Q: The target is a bacterial RelE/StbE replicon stabilization toxin. The site mixes charged, polar and greasy side chains, so a binder has to cover nonpolar surface while making up for the water it strips from polar groups. How does an antibody Fv manage that?

Target: MTWTVEWDDRARRELRQLDQQVQRDVLKYFSGRIATGKDPRSFGKPLQHELQGLWRYRIGNYRAICHIDNDHLVVLVVAIGHRRQVYQ

Starting Fv: VH: EVQLLESGPELVRLGASVKVSCKASGYTSHIDVLYWVKQSHGKSLEWIGYIGEVNGGTSYNQKFKGKATLTVDKSSSTAFMHLNSLTSEDSAVYYCARLVYDFVDDTYLFYWGQGTSVTVSS VL: DIVMTQAAPSVPVTPGESVSISCRSSKSLVDSDGNTQLYWFLQRPGQSPQLLIYRGSNRASGVPDRFSGSGSGTAFTLRISKVEAEDVGVYYCMQNYNEPLTFGGGTKLDVK

In silico complex, binder last:
């Protein structure tokens, strides 16, 4: 069984606003772990209560929120965010 | 800063229905989770339910199942609460409140609308 | 359901004094991540509630530092130092640990 990663429109726009190296790192984070057949819930943190069904992932200084559809084996990325960066 | 603007006061008859709206303004993102809360005169606050914009899910206090129906129109950033089969016990101020989860810092913000007064008369 | 109890329905206070408002829950509000799911709201006369404290002790943005929350487990305190006239209103605790979300009965701060 193979998990797929999907991006909603908001998350896709948020991703595109990041530096290109960060975009690659984020995409590699998900593709690398899923390509090994790893269950996406094994490397994320479930949210509770009114946010149930959402999972928080740590990607360096970035955080991603995903909806996990276990029935269709889909990881839907719904938001991505970053702590303040220091430019050179 | 986020502001929630609720629809105006409603005077309705026993057995009728009412639809209260809650529009978000003053921010650039969609509503994540919207709560509805009832406050009867001189009484504490009661949670009715919430609707999550991101996951599309609803949750209701069992006391309000069958009484309240929660919906969201994402295109207008407006949430709605429909109350059916109104009785005098439904007379109250109804608040919407928005939970904003900052997933980077794992923190919460909570904003309230101004309240909608619903008065049920015979 | 988790019962939230505010034993004092009102507390008289003189401007400039400090006051504490108590809240107790029927069950521990500490979640599996160690977070306390306890919130404090102020409802001033004729206004909607306003968040003061989230997760037991964290002040919401724009809330003066004279407001502080403490406690964990099942016993919680909101402390207001140097009470001002605009602090009049009803203070509610709320738990967000389990559904249904529940509020305390409220404590009216009677500022004289």

A: All structures and effects here come from computation, not from experiment. Numbering is sequential along each chain; binder residues carry VH or VL, and unprefixed residues are the toxin's.

At the start, the loop residue E50 lies against VH V33, VH Y35, VH Y50 and VH L99, with hydrogen bonds from VH Y35 and VL N96. VL also meets K45, Q48 and H49, while CDR-H3 reaches across the toxin's strands.

Q: What happens with VH Y35S, VH Y50R and VL D33E?

A: Predicted binding is weaker. The substitutions remove both tyrosines beside E50 and lengthen the acid that forms a salt bridge with K45. Arginine could in principle pair with E50, but the variant has no reliable pose to support that. The starting design remains the current lead.

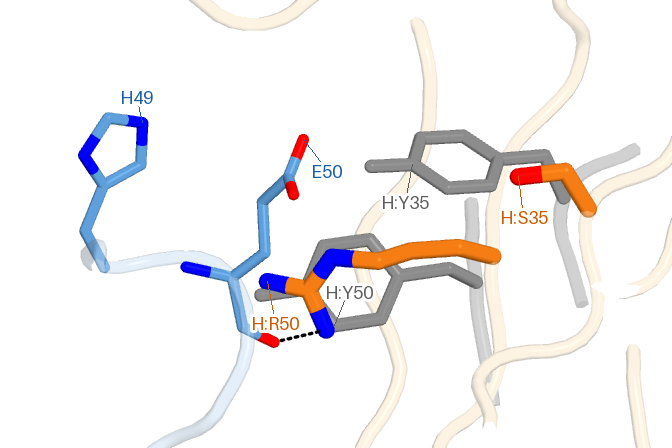
VH Y50R and VH Y35S near H49 and E50, with old side chains gray, new ones orange and target residues blue. Dashes in these pictures mark polar contacts in a single prediction; some don't hold up in repeat predictions, and the text doesn't count them.

Q: And VH V33K, VH Y50H and VH F103Y?

A: Predicted affinity decreases sharply. The first two alter the surroundings of E50, while VH F103 in the lead rests on R63, I65, A79, I80 and G81. An added hydroxyl may be costly to bury there, though the new side chains cannot be placed with confidence.

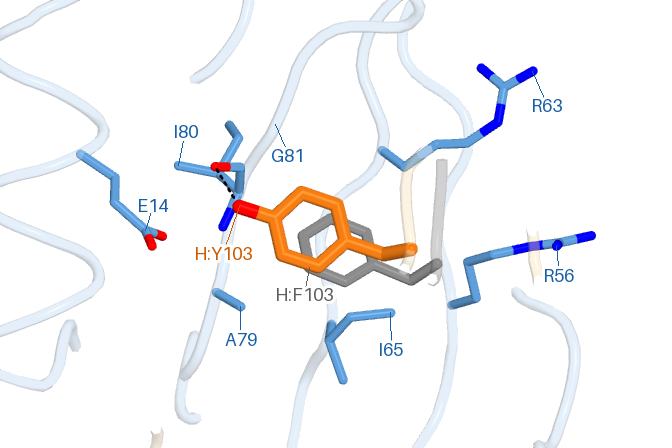
VH F103Y with E14, R56, R63, I65, A79, I80 and G81.

Q: How about VH V33N, VH L99I and VL D31E?

A: The predicted effect is strongly negative. VH V33 and VH L99 flank E50, and VL D31 only grazes Q48. Added polarity and shifted branching might spoil the fit around the glutamate, but without a dependable model that is an inference.

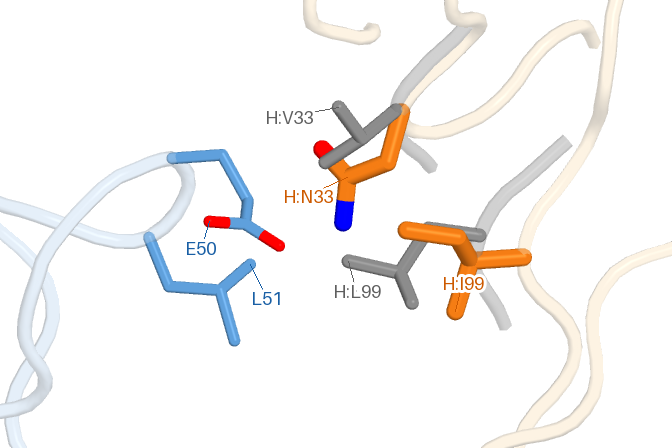
VH V33N and VH L99I near E50 and L51, with the variant laid onto the earlier pose.

Q: What do VH S29T, VH V54T and VH Y108F do?

A: They are predicted to weaken binding greatly. VH V54 lies against L54, whereas VH S29 and VH Y108 merely brush R10 and L51, respectively. Threonine keeps valine's shape but would bring a hydroxyl to a greasy contact. The pose is uncertain, and the old contacts hardly explain so large a loss.

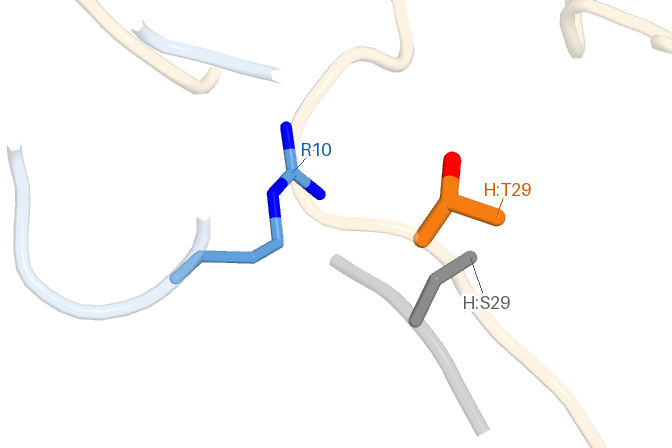
VH S29T beside R10, with the variant superimposed on the earlier pose.

Q: What of VH D32A, VH F103W and VH V104I?

A: Predicted affinity decreases. VH D32 has no lasting contact, but VH F103 and VH V104 both hydrogen-bond to R56 through their backbones, and the valine covers G81, H82 and R83. Larger side chains could disturb that seating, although no trustworthy structure emerges.

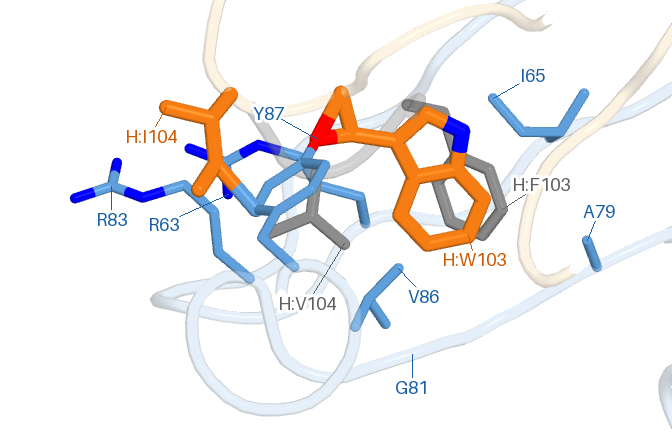
VH F103W and VH V104I among R63, I65, A79, G81, R83, V86 and Y87.

Q: Suppose the substitutions are VH H30Q, VH V33H and VH Y50R?

A: Predicted binding is much weaker, with no settled pose. VH H30 only skims R10, while the other two positions border E50. Every variant that trades the VH Y50 ring and offers E50 a basic side chain has lost so far, suggesting that opposite charge does not make up for fit.

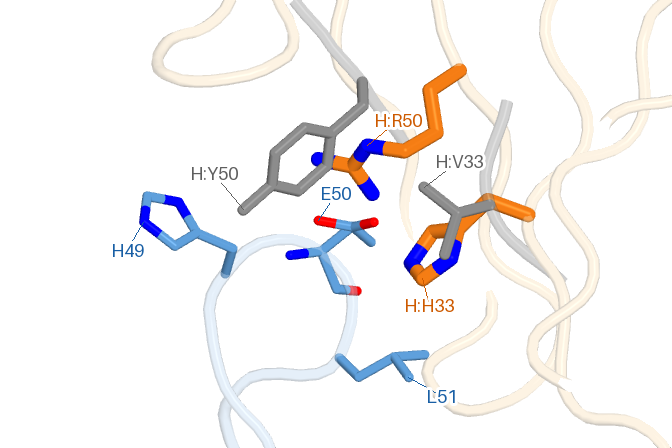
VH V33H and VH Y50R with H49, E50 and L51.

Q: And VH Y35S with VL S32N and VL N98P?

A: The predicted effect is negative. In the lead, VH Y35 hydrogen-bonds to E50 and VL S32 to Q48, while VL N98 has no steady partner. Serine is probably too short to stand in for the tyrosine, but the new geometry is unresolved and the other substitutions may contribute.

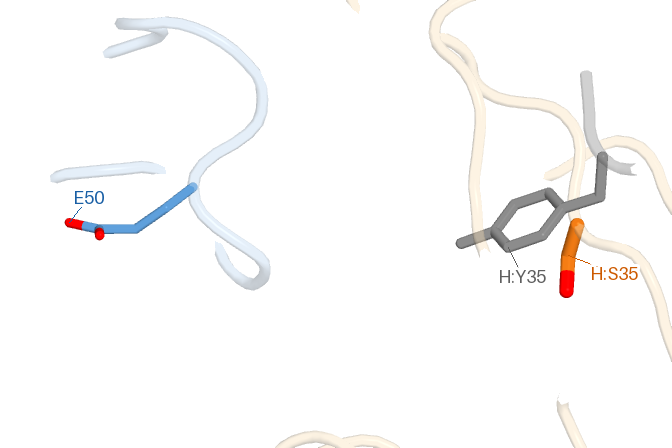
VH Y35S beside E50.

Q: How do VH V33T, VH Y101P and VL N98T fare?

A: They are predicted to weaken binding severely. VH Y101 covers L47 and L51; proline would give up that cover and constrain the CDR-H3 backbone. The VH V33 contact with E50 is altered too, and no convincing pose is available to separate the effects.

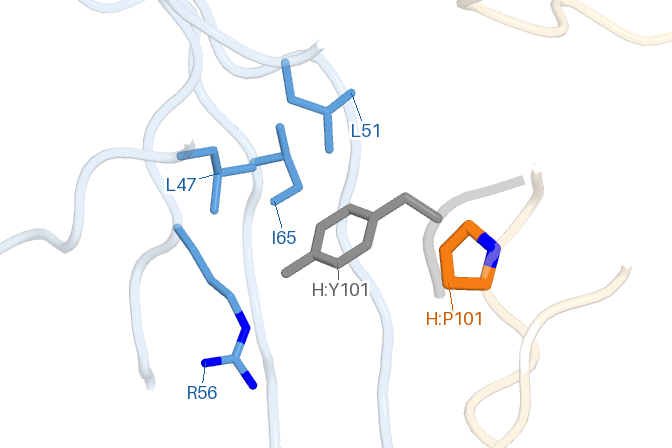
VH Y101P with L47, L51, R56 and I65, the variant overlaid on the earlier pose.

Q: What about VH G52N, VH E53P and VH N55I?

A: Predicted binding is stronger, and this variant becomes the current lead. None of these CDR-H2 positions has a steady contact beforehand. Now VH N52 hydrogen-bonds to the backbone of E50, and VH I55 lies against L54 and H67, while VH P53 still has no regular partner. An amide for a backbone group and a hydrocarbon for a leucine are plausible gains, though the credit belongs to the set.

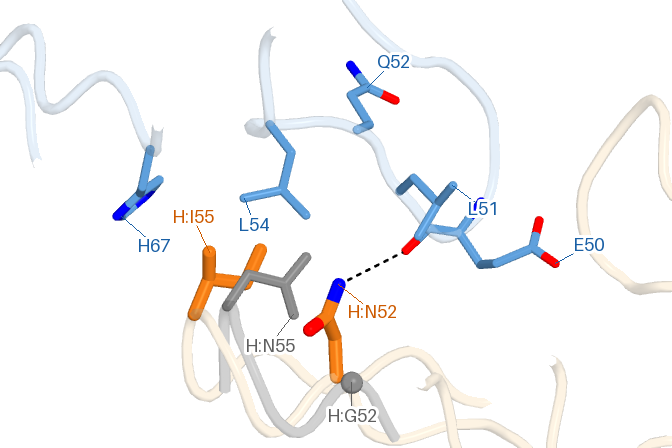
VH N55I and VH G52N with E50, L51, Q52, L54 and H67.

Q: From that lead, what do VH V54A, VL Q37A and VL L101H do?

A: Predicted affinity increases, so all three carry forward. VH V54 touches L54 and V78 in the lead, and alanine keeps only L54. VL A37 retains the glutamine's contact with H49. VL H101 just reaches E50, where leucine has no stable contact, and VL N96 now leans on H49. Smaller side chains may let the toxin's loop settle closer, but the contacts show no clear cause.

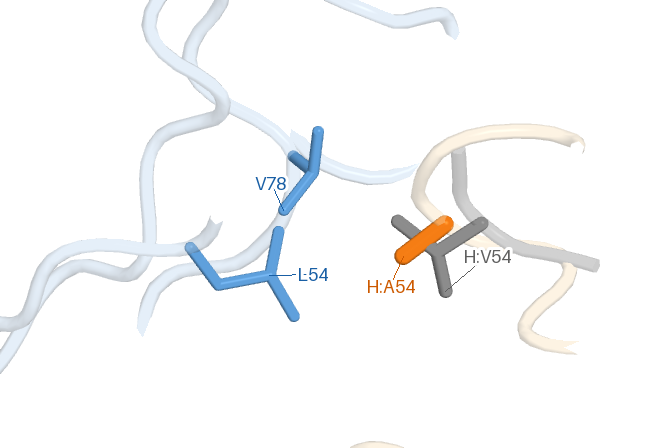
VH V54A beside L54 and V78.

Q: And VH D102S, VH Y108R and VL S32L?

A: The predicted effect is negative, and the lead stands. VH R108 keeps the L51 contact and adds a salt bridge to E50. VL L32 lies against Q48 and still hydrogen-bonds to it, through its backbone, while VH S102 newly grazes Y87. However, the bond from VH Y35 to E50 disappears, as do backbone bonds from VH S29 and VH H30 to R10. The salt bridge and some fresh CDR-H1 contacts apparently fail to repay those losses.

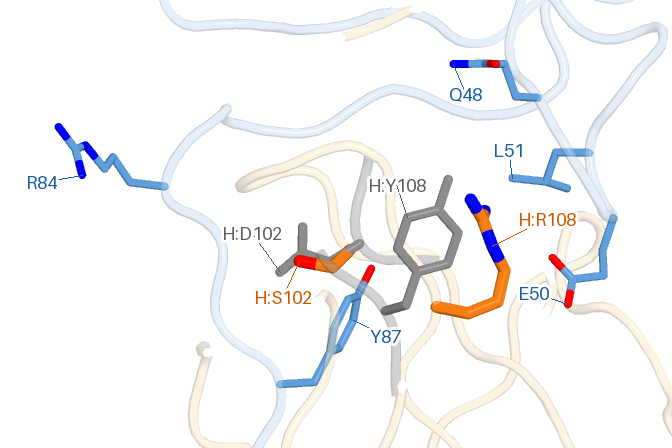
VH Y108R and VH D102S with Q48, E50, L51, R84 and Y87.

Q: What follows from VH N52V, VL D33K and VL N96H?

A: Predicted binding is weaker. VH V52 touches L51 but loses the hydrogen bond to the E50 backbone. VL D33, which in this lead bonds to Q48, becomes a lysine close to K45, where repulsion is likely. VL H96 still bonds to E50 but gives up the backbone bond to H49. Contacts also shift elsewhere, including a new salt bridge from VH K74 to D8, so the blame cannot be assigned singly.

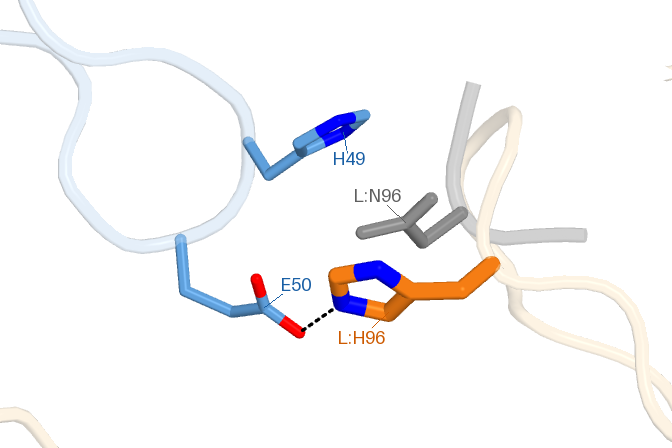
VL N96H with H49 and E50.

Q: How about VH N52Y, VL N96L and VL Y97L?

A: Predicted affinity decreases steeply, and the complex cannot be modelled reliably. VL Y97 touches H49 only lightly, but the two asparagines supply hydrogen bonds to H49 and E50. A bulky ring and a leucine probably cannot reproduce what those compact amides do.

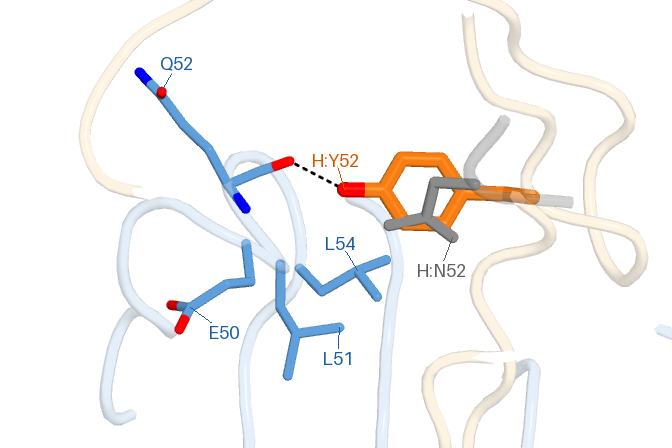
VH N52Y near E50, L51, Q52 and L54.

Q: And VH V33M, VH Y101L and VL N96R?

A: This set is predicted to weaken binding markedly. It puts longer side chains at two positions next to E50 and removes the ring over L47 and L51. Crowding is a reasonable guess, with no firm pose to confirm it.

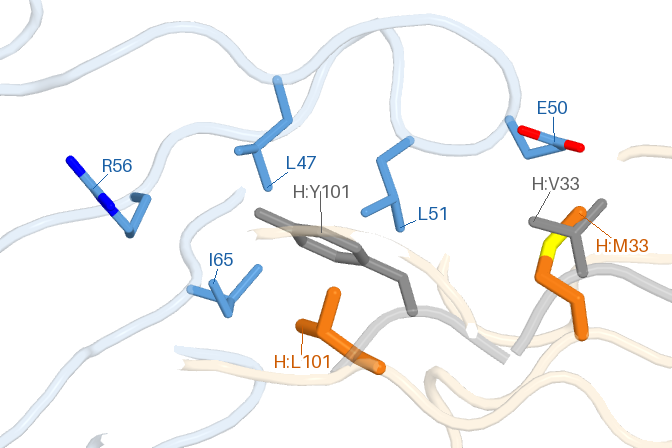
VH Y101L and VH V33M with L47, E50, L51, R56 and I65.

Q: What happens with VH I31Y, VH V104D and VH Y108M?

A: Predicted binding is far weaker, and the pose shifts. VH I31 lies on I65, whereas the tyrosine meets V78. VH D104 gains a salt bridge and a backbone bond with R83, but loses the valine's nonpolar contacts and its backbone bond to R56. VH M108 stays on L51. VH Y35 also loses its bond to E50, so the new pairings seem to come at the expense of the wider fit.

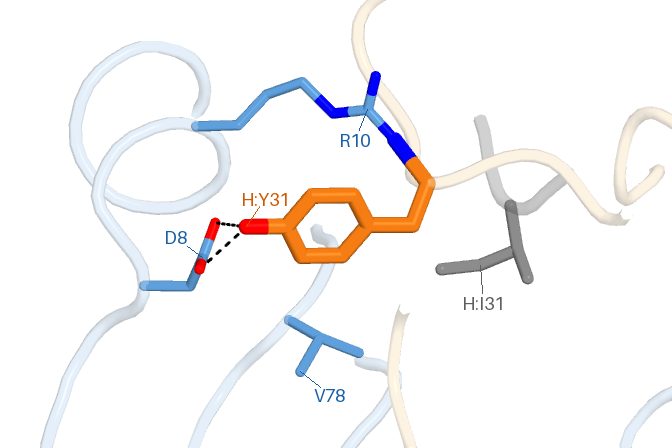
VH I31Y with D8, R10 and V78, the old binder laid onto the new pose.

Q: What do VH S29N, VH V100L and VH Y108F do?

A: The predicted effect is positive, making this the current lead. VH N29 trades the serine's backbone bond to R10 for glancing contact with R10 and E14. VH L100, like the valine, has no steady partner, and VH F108 remains against L51. The gains appear elsewhere: VL Y39 hydrogen-bonds to E50 and VL N96 settles against it, suggesting an indirect effect. VH Y108F also appears in an earlier, heavily losing variant, so its companions or the background evidently matter.

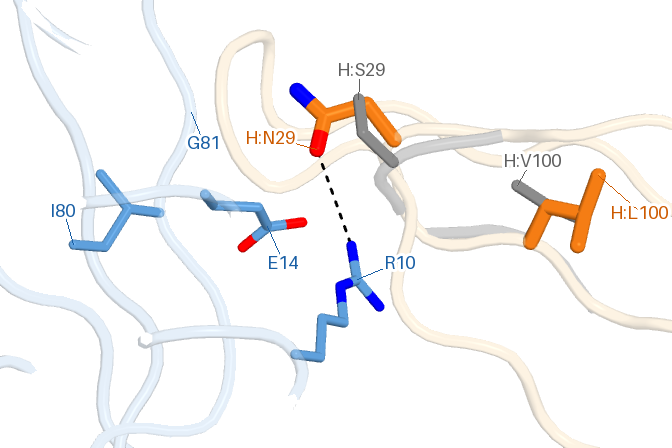
VH S29N and VH V100L with R10, E14, I80 and G81.

Q: Which design is best overall?

A: The current lead, whose predicted binding is much stronger than the start's and whose interface is modelled with confidence. It carries S29N, G52N, E53P, V54A, N55I, V100L and Y108F in VH, and Q37A and L101H in VL.

Final Fv: VH: EVQLLESGPELVRLGASVKVSCKASGYTNHIDVLYWVKQSHGKSLEWIGYINPAIGGTSYNQKFKGKATLTVDKSSSTAFMHLNSLTSEDSAVYYCARLLYDFVDDTFLFYWGQGTSVTVSS VL: DIVMTQAAPSVPVTPGESVSISCRSSKSLVDSDGNTALYWFLQRPGQSPQLLIYRGSNRASGVPDRFSGSGSGTAFTLRISKVEAEDVGVYYCMQNYNEPHTFGGGTKLDVK

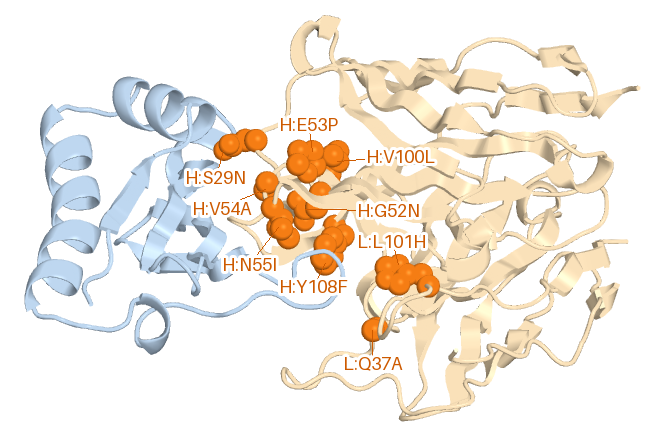
The whole final complex, with the target pale blue, the binder pale orange and side chains that differ from the start as orange spheres.

Q: So what does this target want from a binder?

A: The predictions favor enclosing E50 with neutral side chains: hydrogen bonds from VH Y35, VL Y39 and VL N96, an amide at VH 52 for its backbone, and walls formed by VH V33, VH Y50 and VH L99. Nearby, small polar CDR-L1 residues suit Q48 and H49.

They also favor rings at VH 101 and VH 108 over the loop leucines, alanine and isoleucine at VH 54 and VH 55 against L54, and VH F103 and VH V104 across the strands with their backbones bonded to R56.

They argue against basic residues crowded around E50, a positive charge beside K45, and extra bulk or charge at VH 103 and VH 104, even where a salt bridge forms. Because the substitutions come in groups, each single-position preference remains an inference.